# Designing an antibody against ribonuclease VapC

Target, bacterial ribonuclease VapC: MALLVDAGPLYAYVDADDRNHGAALELLRSHPEPLLLPTLVITEVAYLVGSRLGARAEVRFLGDLAAGDFIVEPVAEGDWLRIAELVARYGDLPLGTVDGLIVAAAERLGITQVATFDHRHFSVVRPAHVDALEILP

Starting Fv, with heavy (HC) and light (LC) chains each numbered sequentially: VH: QVQLVESGGGLVKPGGSLRLSCAASGFTFSNHKMNWVRQAPGKGLEWVGRIRFFAGNYTTDHAAPVKGRFAISRDDSENTLYLQMNSLKTEDTAVYYCTTDSYLYFFLHGEAMSVWGQGTMVTVSS VL: DIQMTQSPSSLSASVGDRVTITCRAGQSIIDYLNWYQQKPGKAPKLLIYAADILYSGVPSRFSGSGSGTDFTLTISSLQREDFATYYCQQYSKGTSFGGGTKVEIK

Co-folded model of the target and the binder:
């Protein structure tokens, strides 16, 4: 089993001044399952790290990915259509593409847990494989 | 106190096998990457391989000279790192160290090896 | 594997001298480089990581610089306890160490 990681906890883990840094660090260091980072989450976090913390911080974040400390989950062939369906279904929320990918990847991989600070989106979305994703922390 | 203690070194003939152990204490072993590094007598340091922890799904990497002959494993319930060495050659003669990464913020420390054991000597000779 | 060339292989210096040790990578490693100190009969100790960040508890006379292929470890005022062999380590592609630089104090 594995934990899907959204941009919020991943960014907070990188940024020592983030108000959620402590919670993100505790979660990502102590959760006893592989951590899955969707590629779209990585691009969002890399942008924020670079723009807010500078290029050297971004380089170091990319080094952590290269070190294999996390599992990078690519967008699968079938995910794009499923993401489109989810974004369309939850247009009033709204559900964005990255959140849609997290839901689609969870469905495809049988994953029931997501690390996110976005309780509004993930408490509303009904994935196909379970009634709701368990939100961590 | 943080401590790594290697054991299992000794004299072995070429073609033989040996299993090294590294006992960890004083930190949460289960959330650290672990490495093996060796140093032949009078020579420099040579990385042997590493094993990740649960976040990286316990994947391993090995240096080219040992790939296929050495295997790294860990037992998080026993706080122990292992190195299985097969098909040993005389050029494998070295002091073998176990090491761990710096305690985290991973992007700040990369592959830095902040804690080292005292080493265990492996001698491969006919 | 990325080859790491350290120079010099050895040097002699007096207490108080400024010592510079260089490490050249065979291809760009960005700033993915660490420095270690090893005294005879002892395990290595981490000094600097990410090319220029001083590890906790390391004296401020140690500093690192460089990026890409050329890196430098500097000891601004050599002390008697700095007699040791120094190693660089790249972690851009796999992991490899330089050949070491032995610092002898006159």
């Amino acid at each position: 089993m594995a934990l899907l990681v959204d941009a919020g906890p991943l960014y907070a883990y990188v940024d020592a001044d983030d108000r959620n840094h402590g919670a993100a660090l505790e979660l990502l260091r102590s959760h006893p399952e592989p951590l899955l980072l969707p590629t779209l989450v990585i691009t969002e976090v890399a942008y924020l790290v670079g723009s807010r913390l500078g290029a050297r911080a971004e380089v170091r974040f990319l080094g952590d990915l290269a070190a294999g400390d996390f599992i990078v989950e690519p967008v699968a062939e079938g995910d794009w259509l499923r993401i489109a369906e989810l974004v369309a279904r939850y247009g009033d929320l709204p559900l964005g593409t990255v959140d849609g990918l997290i839901v689609a990847a969870a469905e495809r991989l049988g994953i029931t847990q997501v690390a996110t600070f976005d309780h509004r989106h993930f408490s509303v979305v009904r994935p196909a494989h379970v009634d709701a994703l368990e939100i961590l922390p | 106190q943080v401590q790594l203690v290697e054991s299992g070194g000794g004299l072995v003939k070429p073609g033989g096998s040996l299993r090294l152990s590294c006992a960890a204490s004083g930190f949460t072993f289960s959330n650290h990457k672990m490495n093996w590094v060796r140093q032949a007598p009078g020579k420099g340091l040579e990385w042997v391989g590493r094993i990740r922890f649960f976040a990286g799904n316990y994947t391993t990497d090995h240096a080219a000279p040992v790939k296929g002959r050495f295997a790294i494993s860990r037992d998080d319930s026993e706080n122990t790192l292992y190195l299985q060495m097969n098909s040993l050659k005389t050029e494998d003669t070295a002091v073998y160290y176990c090491t761990t990464d710096s305690y985290l913020y991973f992007f700040l420390h990369g592959e830095a090896m902040s804690v080292w054991g005292q080493g265990t000597m492996v001698t491969v000779s006919s | 594997d990325i080859q790491m060339t350290q120079s010099p292989s050895s040097l002699s210096a007096s207490v108080g001298d400024r010592v510079t040790i260089t490490c050249r990578a065979g291809q760009s490693i960005i700033d993915y480089l660490n420095w270690y100190q090893q005294k005879p009969g002892k395990a290595p100790k981490l000094l600097i990581y990410a090319a220029d960040i001083l590890y906790s508890g390391v004296p401020s006379r140690f500093s690192g610089s460089g990026s890409g292929t050329d890196f430098t470890l500097t000891i601004s005022s050599l002390q008697r306890e700095d007699f040791a062999t120094y190693y660089c380590q790249q972690y851009s592609k796999g992991t490899s160490f330089g050949g070491g630089t032995k610092v002898e104090i006159k």

All structures and binding effects here, however believable, are computed rather than measured.

## Variant 1

Problem: What does HC N31L/A55S/S102G do to the starting design?

Solution: It causes a large predicted loss. Originally, HC Asn31 and Ala55 hydrogen-bond to target Arg29 and Leu35, respectively, while HC Ser102 has no lasting contact. The variant cannot be placed reliably, so the cause is unclear.

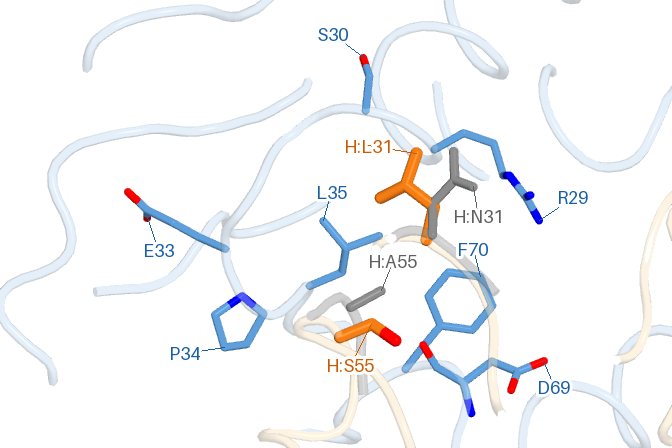
HC A55S/N31L overlaid on the earlier pose near target Arg29 and Leu35, with old side chains gray, new ones orange and target residues blue. Each close-up shows one of several predicted models, with close polar atoms joined by dashes; some don't hold up in repeat predictions, and the text doesn't count them.

## Variant 2

Problem: How does HC N57M/L104D/F106V compare with the start?

Solution: Predicted affinity is lower. HC Asn57 normally rests against target Pro34 and Ile71, and HC Phe106 against target Tyr13. Valine may be too short to replace that ring, though the new arrangement is uncertain.

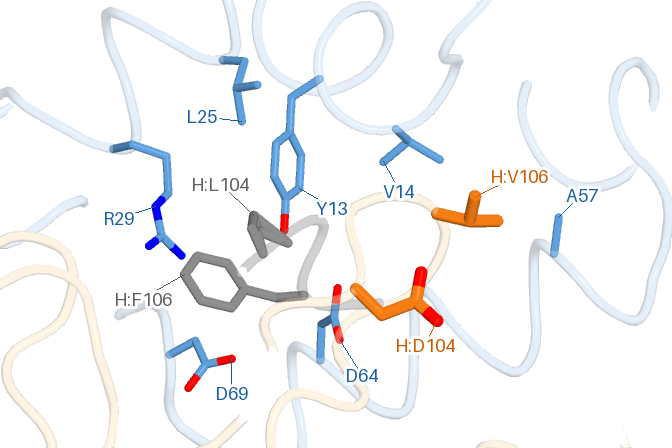
HC F106V/L104D overlaid on the earlier pose, with target Tyr13 and Asp64.

## Variant 3

Problem: What follows from HC F54R/A55S/G56A in CDR-H2?

Solution: A predicted gain makes this the running best. HC Arg54 keeps phenylalanine's contacts with target His31 and Pro32, but not Arg29 and Ser30. HC Ser55 trades alanine's backbone bond with target Leu35 for hydrogen bonds to the backbone of target Leu28, Arg29 and His31. HC Ala56 leans on target Asp69, where glycine made a backbone bond.

Serine's small hydroxyl plausibly suits the exposed backbone at this helix end, although its contribution is not isolated.

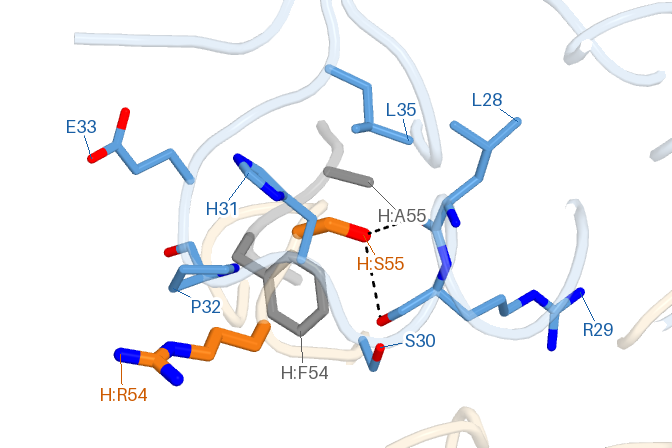
HC A55S/F54R beside target Leu28, Arg29, His31 and Pro32.

## Variant 4

Problem: Does HC R52M/F53E/F107W help or hurt the running best?

Solution: The predicted loss is large, with no dependable pose. Methionine cannot reproduce the salt bridge from HC Arg52 to target Asp69, and glutamate replacing the adjacent HC Phe53 might repel that aspartate. Tryptophan may crowd target Ala57 and Arg60, where HC Phe107 sits.

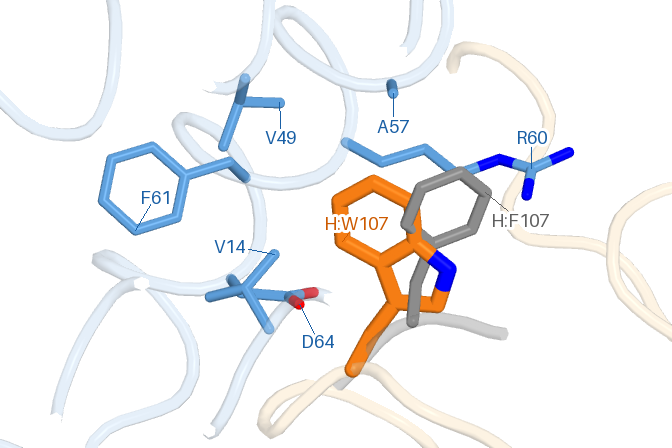
HC F107W overlaid on the earlier pose near target Ala57 and Arg60.

## Variant 5

Problem: What should we expect from HC N31L/K33R/R52K?

Solution: Predicted affinity is higher, and all three substitutions carry forward. In CDR-H1, HC Leu31 retains asparagine's backbone bond to target Arg29 and now lies against target Leu25 and Glu26, perhaps covering that helix better.

HC Arg33 and Lys52 preserve both salt bridges to target Asp69, although HC Arg33 approaches the similarly charged target Arg29. N31L also appears in variant 1, so a group's outcome need not describe each member.

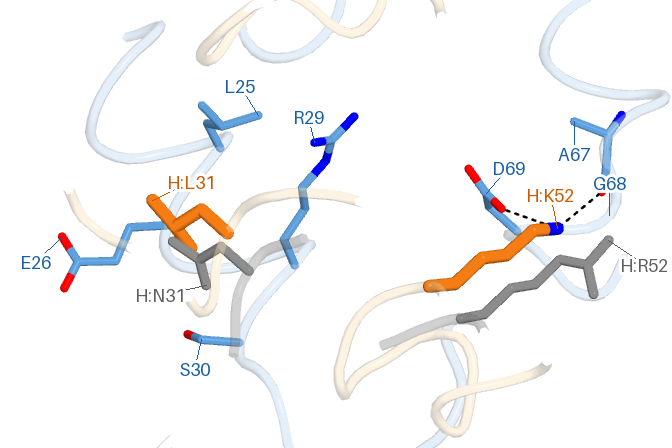
HC N31L/R52K with target Leu25, Glu26, Arg29 and Asp69.

## Variant 6

Problem: Where does HC S55N/F107N/L108Y lead?

Solution: To a large predicted loss. Of serine's hydrogen bonds, HC Asn55 keeps only the one to target Leu28. HC Phe107 contacts target Val14, Leu53, Ala57 and Arg60, whereas asparagine merely grazes that arginine, as does either residue at HC 108. Fewer backbone bonds and an uncovered hydrophobic patch may both contribute.

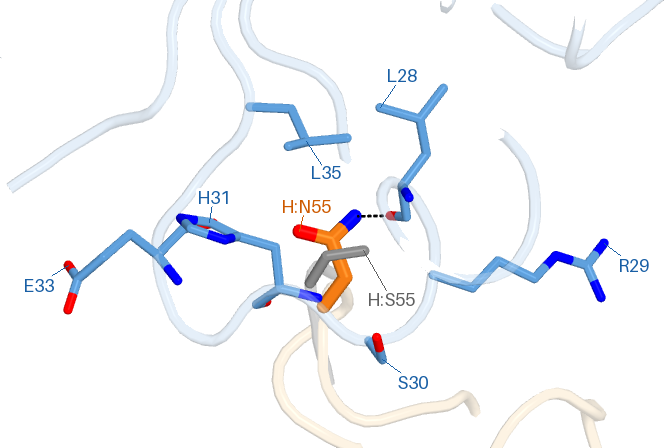
HC S55N beside target Leu28, Arg29 and His31.

## Variant 7

Problem: What happens with HC F107P and LC I30L?

Solution: The pair brings a predicted gain and becomes the running best. The pose shifts, and HC Pro107 meets target Ala16 and His21, away from phenylalanine's patch. Its CDR-H3 neighbours gain contacts: HC Phe106 with target Phe61, HC Leu108 with target Val14, and HC His109 with target Asp17. LC Leu30 touches target Val59, as isoleucine does.

Proline's constrained backbone may shape the loop so that its neighbours cover the hydrophobic surface, but neither substitution is tested alone.

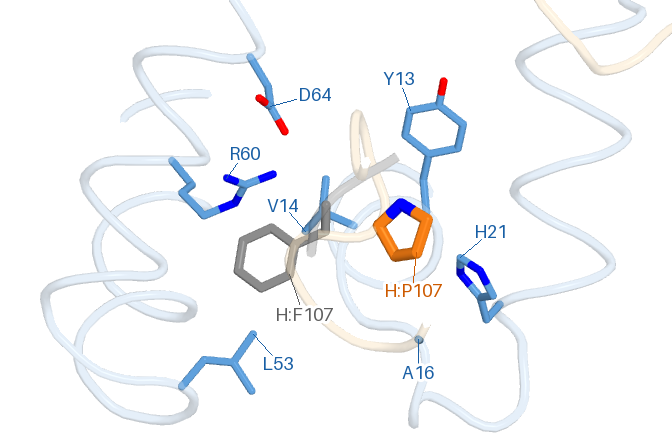
HC F107P with target Val14, Ala16 and His21.

## Variant 8

Problem: How does HC K52Y/P107L with LC A50D fare?

Solution: Predicted affinity is much lower. HC Leu107 leaves proline's site for target Arg60 and Asp64, and LC Asp50 adds a salt bridge to that arginine. However, HC Tyr52 scarcely reaches target Asp69, and both salt bridges to it, from HC 33 and 52, disappear. These losses probably outweigh the additions.

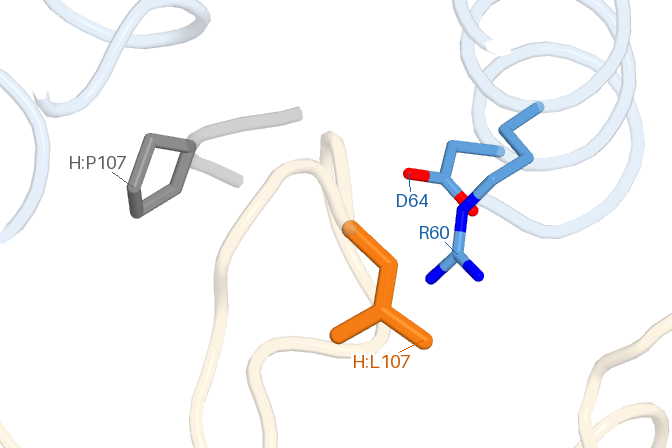
HC P107L near target Arg60 and Asp64, with the old binder overlaid on the new pose.

## Variant 9

Problem: And HC F53S/P107A with LC Y32T?

Solution: A large predicted loss results, and the binding geometry is unresolved. In the running best, HC Phe53 lies against target Arg29 and Asp69, while LC Tyr32 hydrogen-bonds to target Arg60 and Asp64. Smaller side chains may fall short, and alanine may loosen CDR-H3.

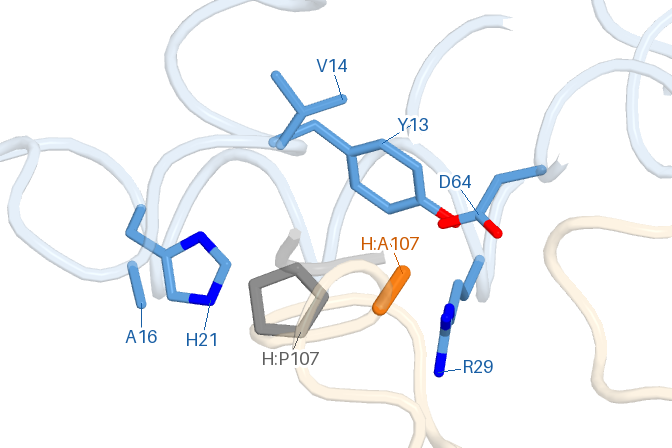
HC P107A overlaid on the earlier pose near target Ala16 and His21.

## Variant 10

Problem: Which way does HC R54F/L104G/P107R move the prediction?

Solution: Predicted affinity is far lower, without a trustworthy structure to explain it. Beforehand, HC Arg54 lines target Ser30 through Pro32, and the HC Leu104 backbone bonds to target Arg60. Adding glycine while removing proline could make CDR-H3 too flexible.

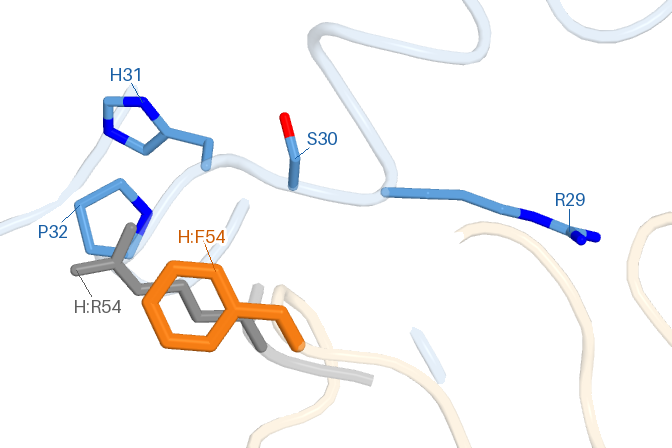
HC R54F beside target Ser30, His31 and Pro32.

## Variant 11

Problem: What comes of HC R54N/S55G/Y105V?

Solution: This gives a large predicted loss. It removes the HC Ser55 hydroxyl, shortens HC 54 beside target Pro32, and takes the HC Tyr105 ring from target Asp64 and Ala67. Any of these could matter, since the variant's placement is uncertain.

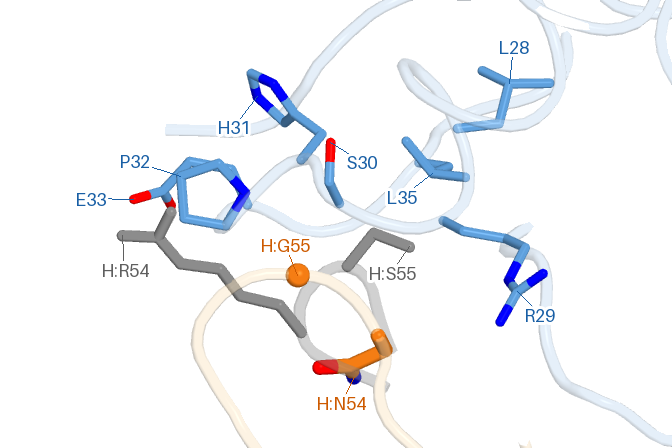
HC S55G/R54N with target Leu28, Arg29 and Pro32.

## Variant 12

Problem: What is the effect of HC L31P/R54Q/F106K?

Solution: Predicted affinity falls sharply. HC Pro31 and Gln54 keep some earlier contacts in a shifted pose. HC Phe106 nestles among target Tyr13, Val14, Phe61, Leu65 and Phe70, but lysine only brushes target Ala16. A charged side chain likely suits that hydrophobic pocket poorly.

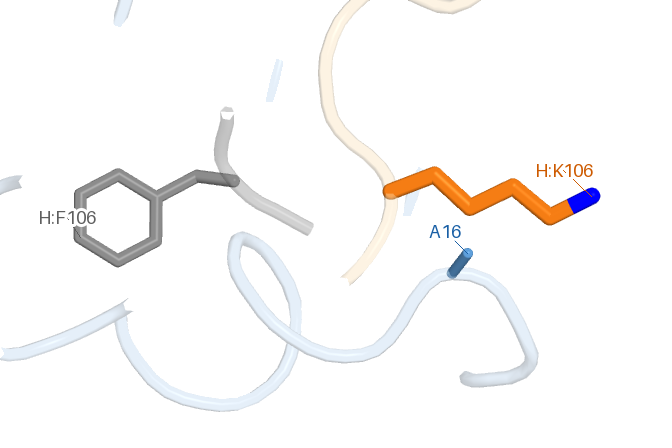
HC F106K near target Ala16, with the old binder overlaid on the new pose.

## Variant 13

Problem: How does the design respond to HC S102G/Y103G?

Solution: With a large predicted loss, although neither original residue steadily contacts the target in the running best. The antibody repositions, and despite some new contacts, HC Lys52 loses its bonds to target Ala67 and Asp69. The replaced residues may support the shape of CDR-H3.

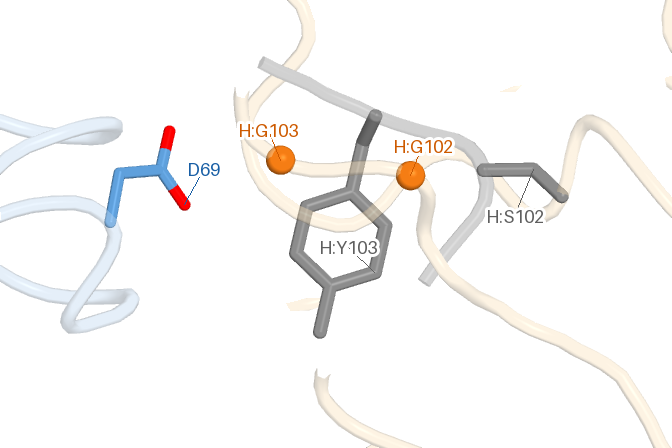
HC Y103G/S102G with target Asp69, the old binder overlaid on the new pose.

## Variant 14

Problem: What about HC L31N with LC L30Y/Y32F?

Solution: Predicted affinity is much lower, and no convincing pose emerges. HC 31 reverts to asparagine, and LC 30 grows bulkier beside target Val59. LC 32 loses its hydroxyl, possibly costing hydrogen bonds to target Arg60 and Asp64.

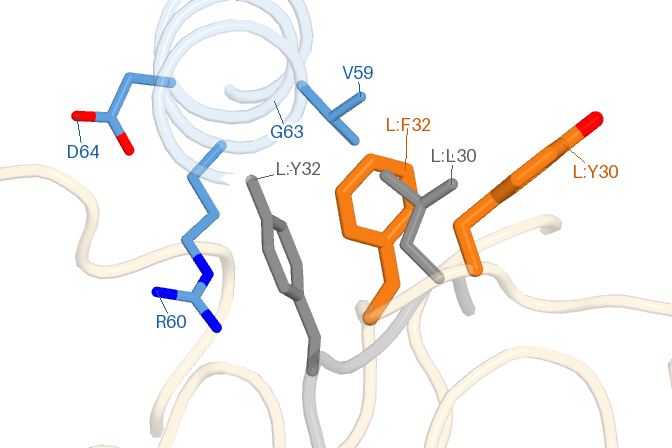
LC Y32F/L30Y with target Val59, Arg60 and Asp64.

## Variant 15

Problem: What does HC L104P/A112G change?

Solution: It produces a predicted loss. HC Pro104 lacks leucine's backbone bond to target Arg60, and HC His109 parts from target Asp17 and Leu53. HC 112 has no stable contact either way. Altered loop geometry is a plausible cause.

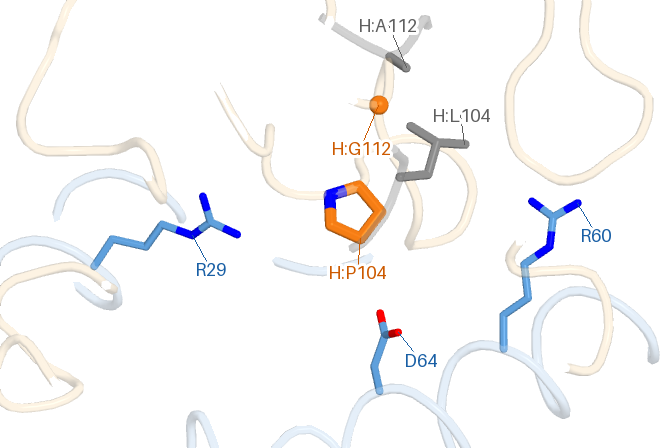
HC L104P/A112G with target Arg29, Arg60 and Asp64.

## What the predictions favor

Variant 7 is the best overall, with far higher predicted affinity than the start. It carries HC N31L/K33R/R52K/F54R/A55S/G56A/F107P and LC I30L.

Final sequence: VH: QVQLVESGGGLVKPGGSLRLSCAASGFTFSLHRMNWVRQAPGKGLEWVGRIKFRSANYTTDHAAPVKGRFAISRDDSENTLYLQMNSLKTEDTAVYYCTTDSYLYFPLHGEAMSVWGQGTMVTVSS VL: DIQMTQSPSSLSASVGDRVTITCRAGQSILDYLNWYQQKPGKAPKLLIYAADILYSGVPSRFSGSGSGTDFTLTISSLQREDFATYYCQQYSKGTSFGGGTKVEIK

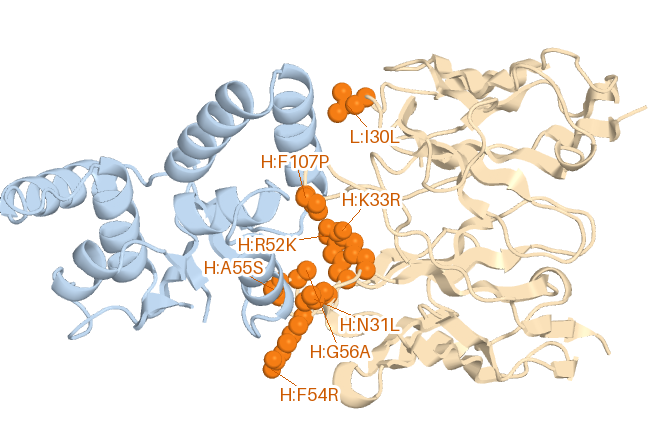
The final complex, with target pale blue, binder pale orange and side chains differing from the start as orange spheres.

Because substitutions come in groups, individual preferences remain inferences. The predictions favor positive side chains at HC 33 and 52 for target Asp69, a small hydroxyl at HC 55 for the backbone around target Arg29, and leucine at HC 31 along that helix.

In CDR-H3, they favor aromatic HC Phe106 and aliphatic HC Leu108 against the hydrophobic surface around target Val14 and Phe61, with proline between them. LC Asp31 and Asp52, never varied, complement target Arg56, while LC Tyr32 supplies a ring and hydroxyl near target Arg60 and Asp64.

They disfavor removing the positive charges near target Asp69, placing charge at HC 106, and introducing glycines at HC 102–104.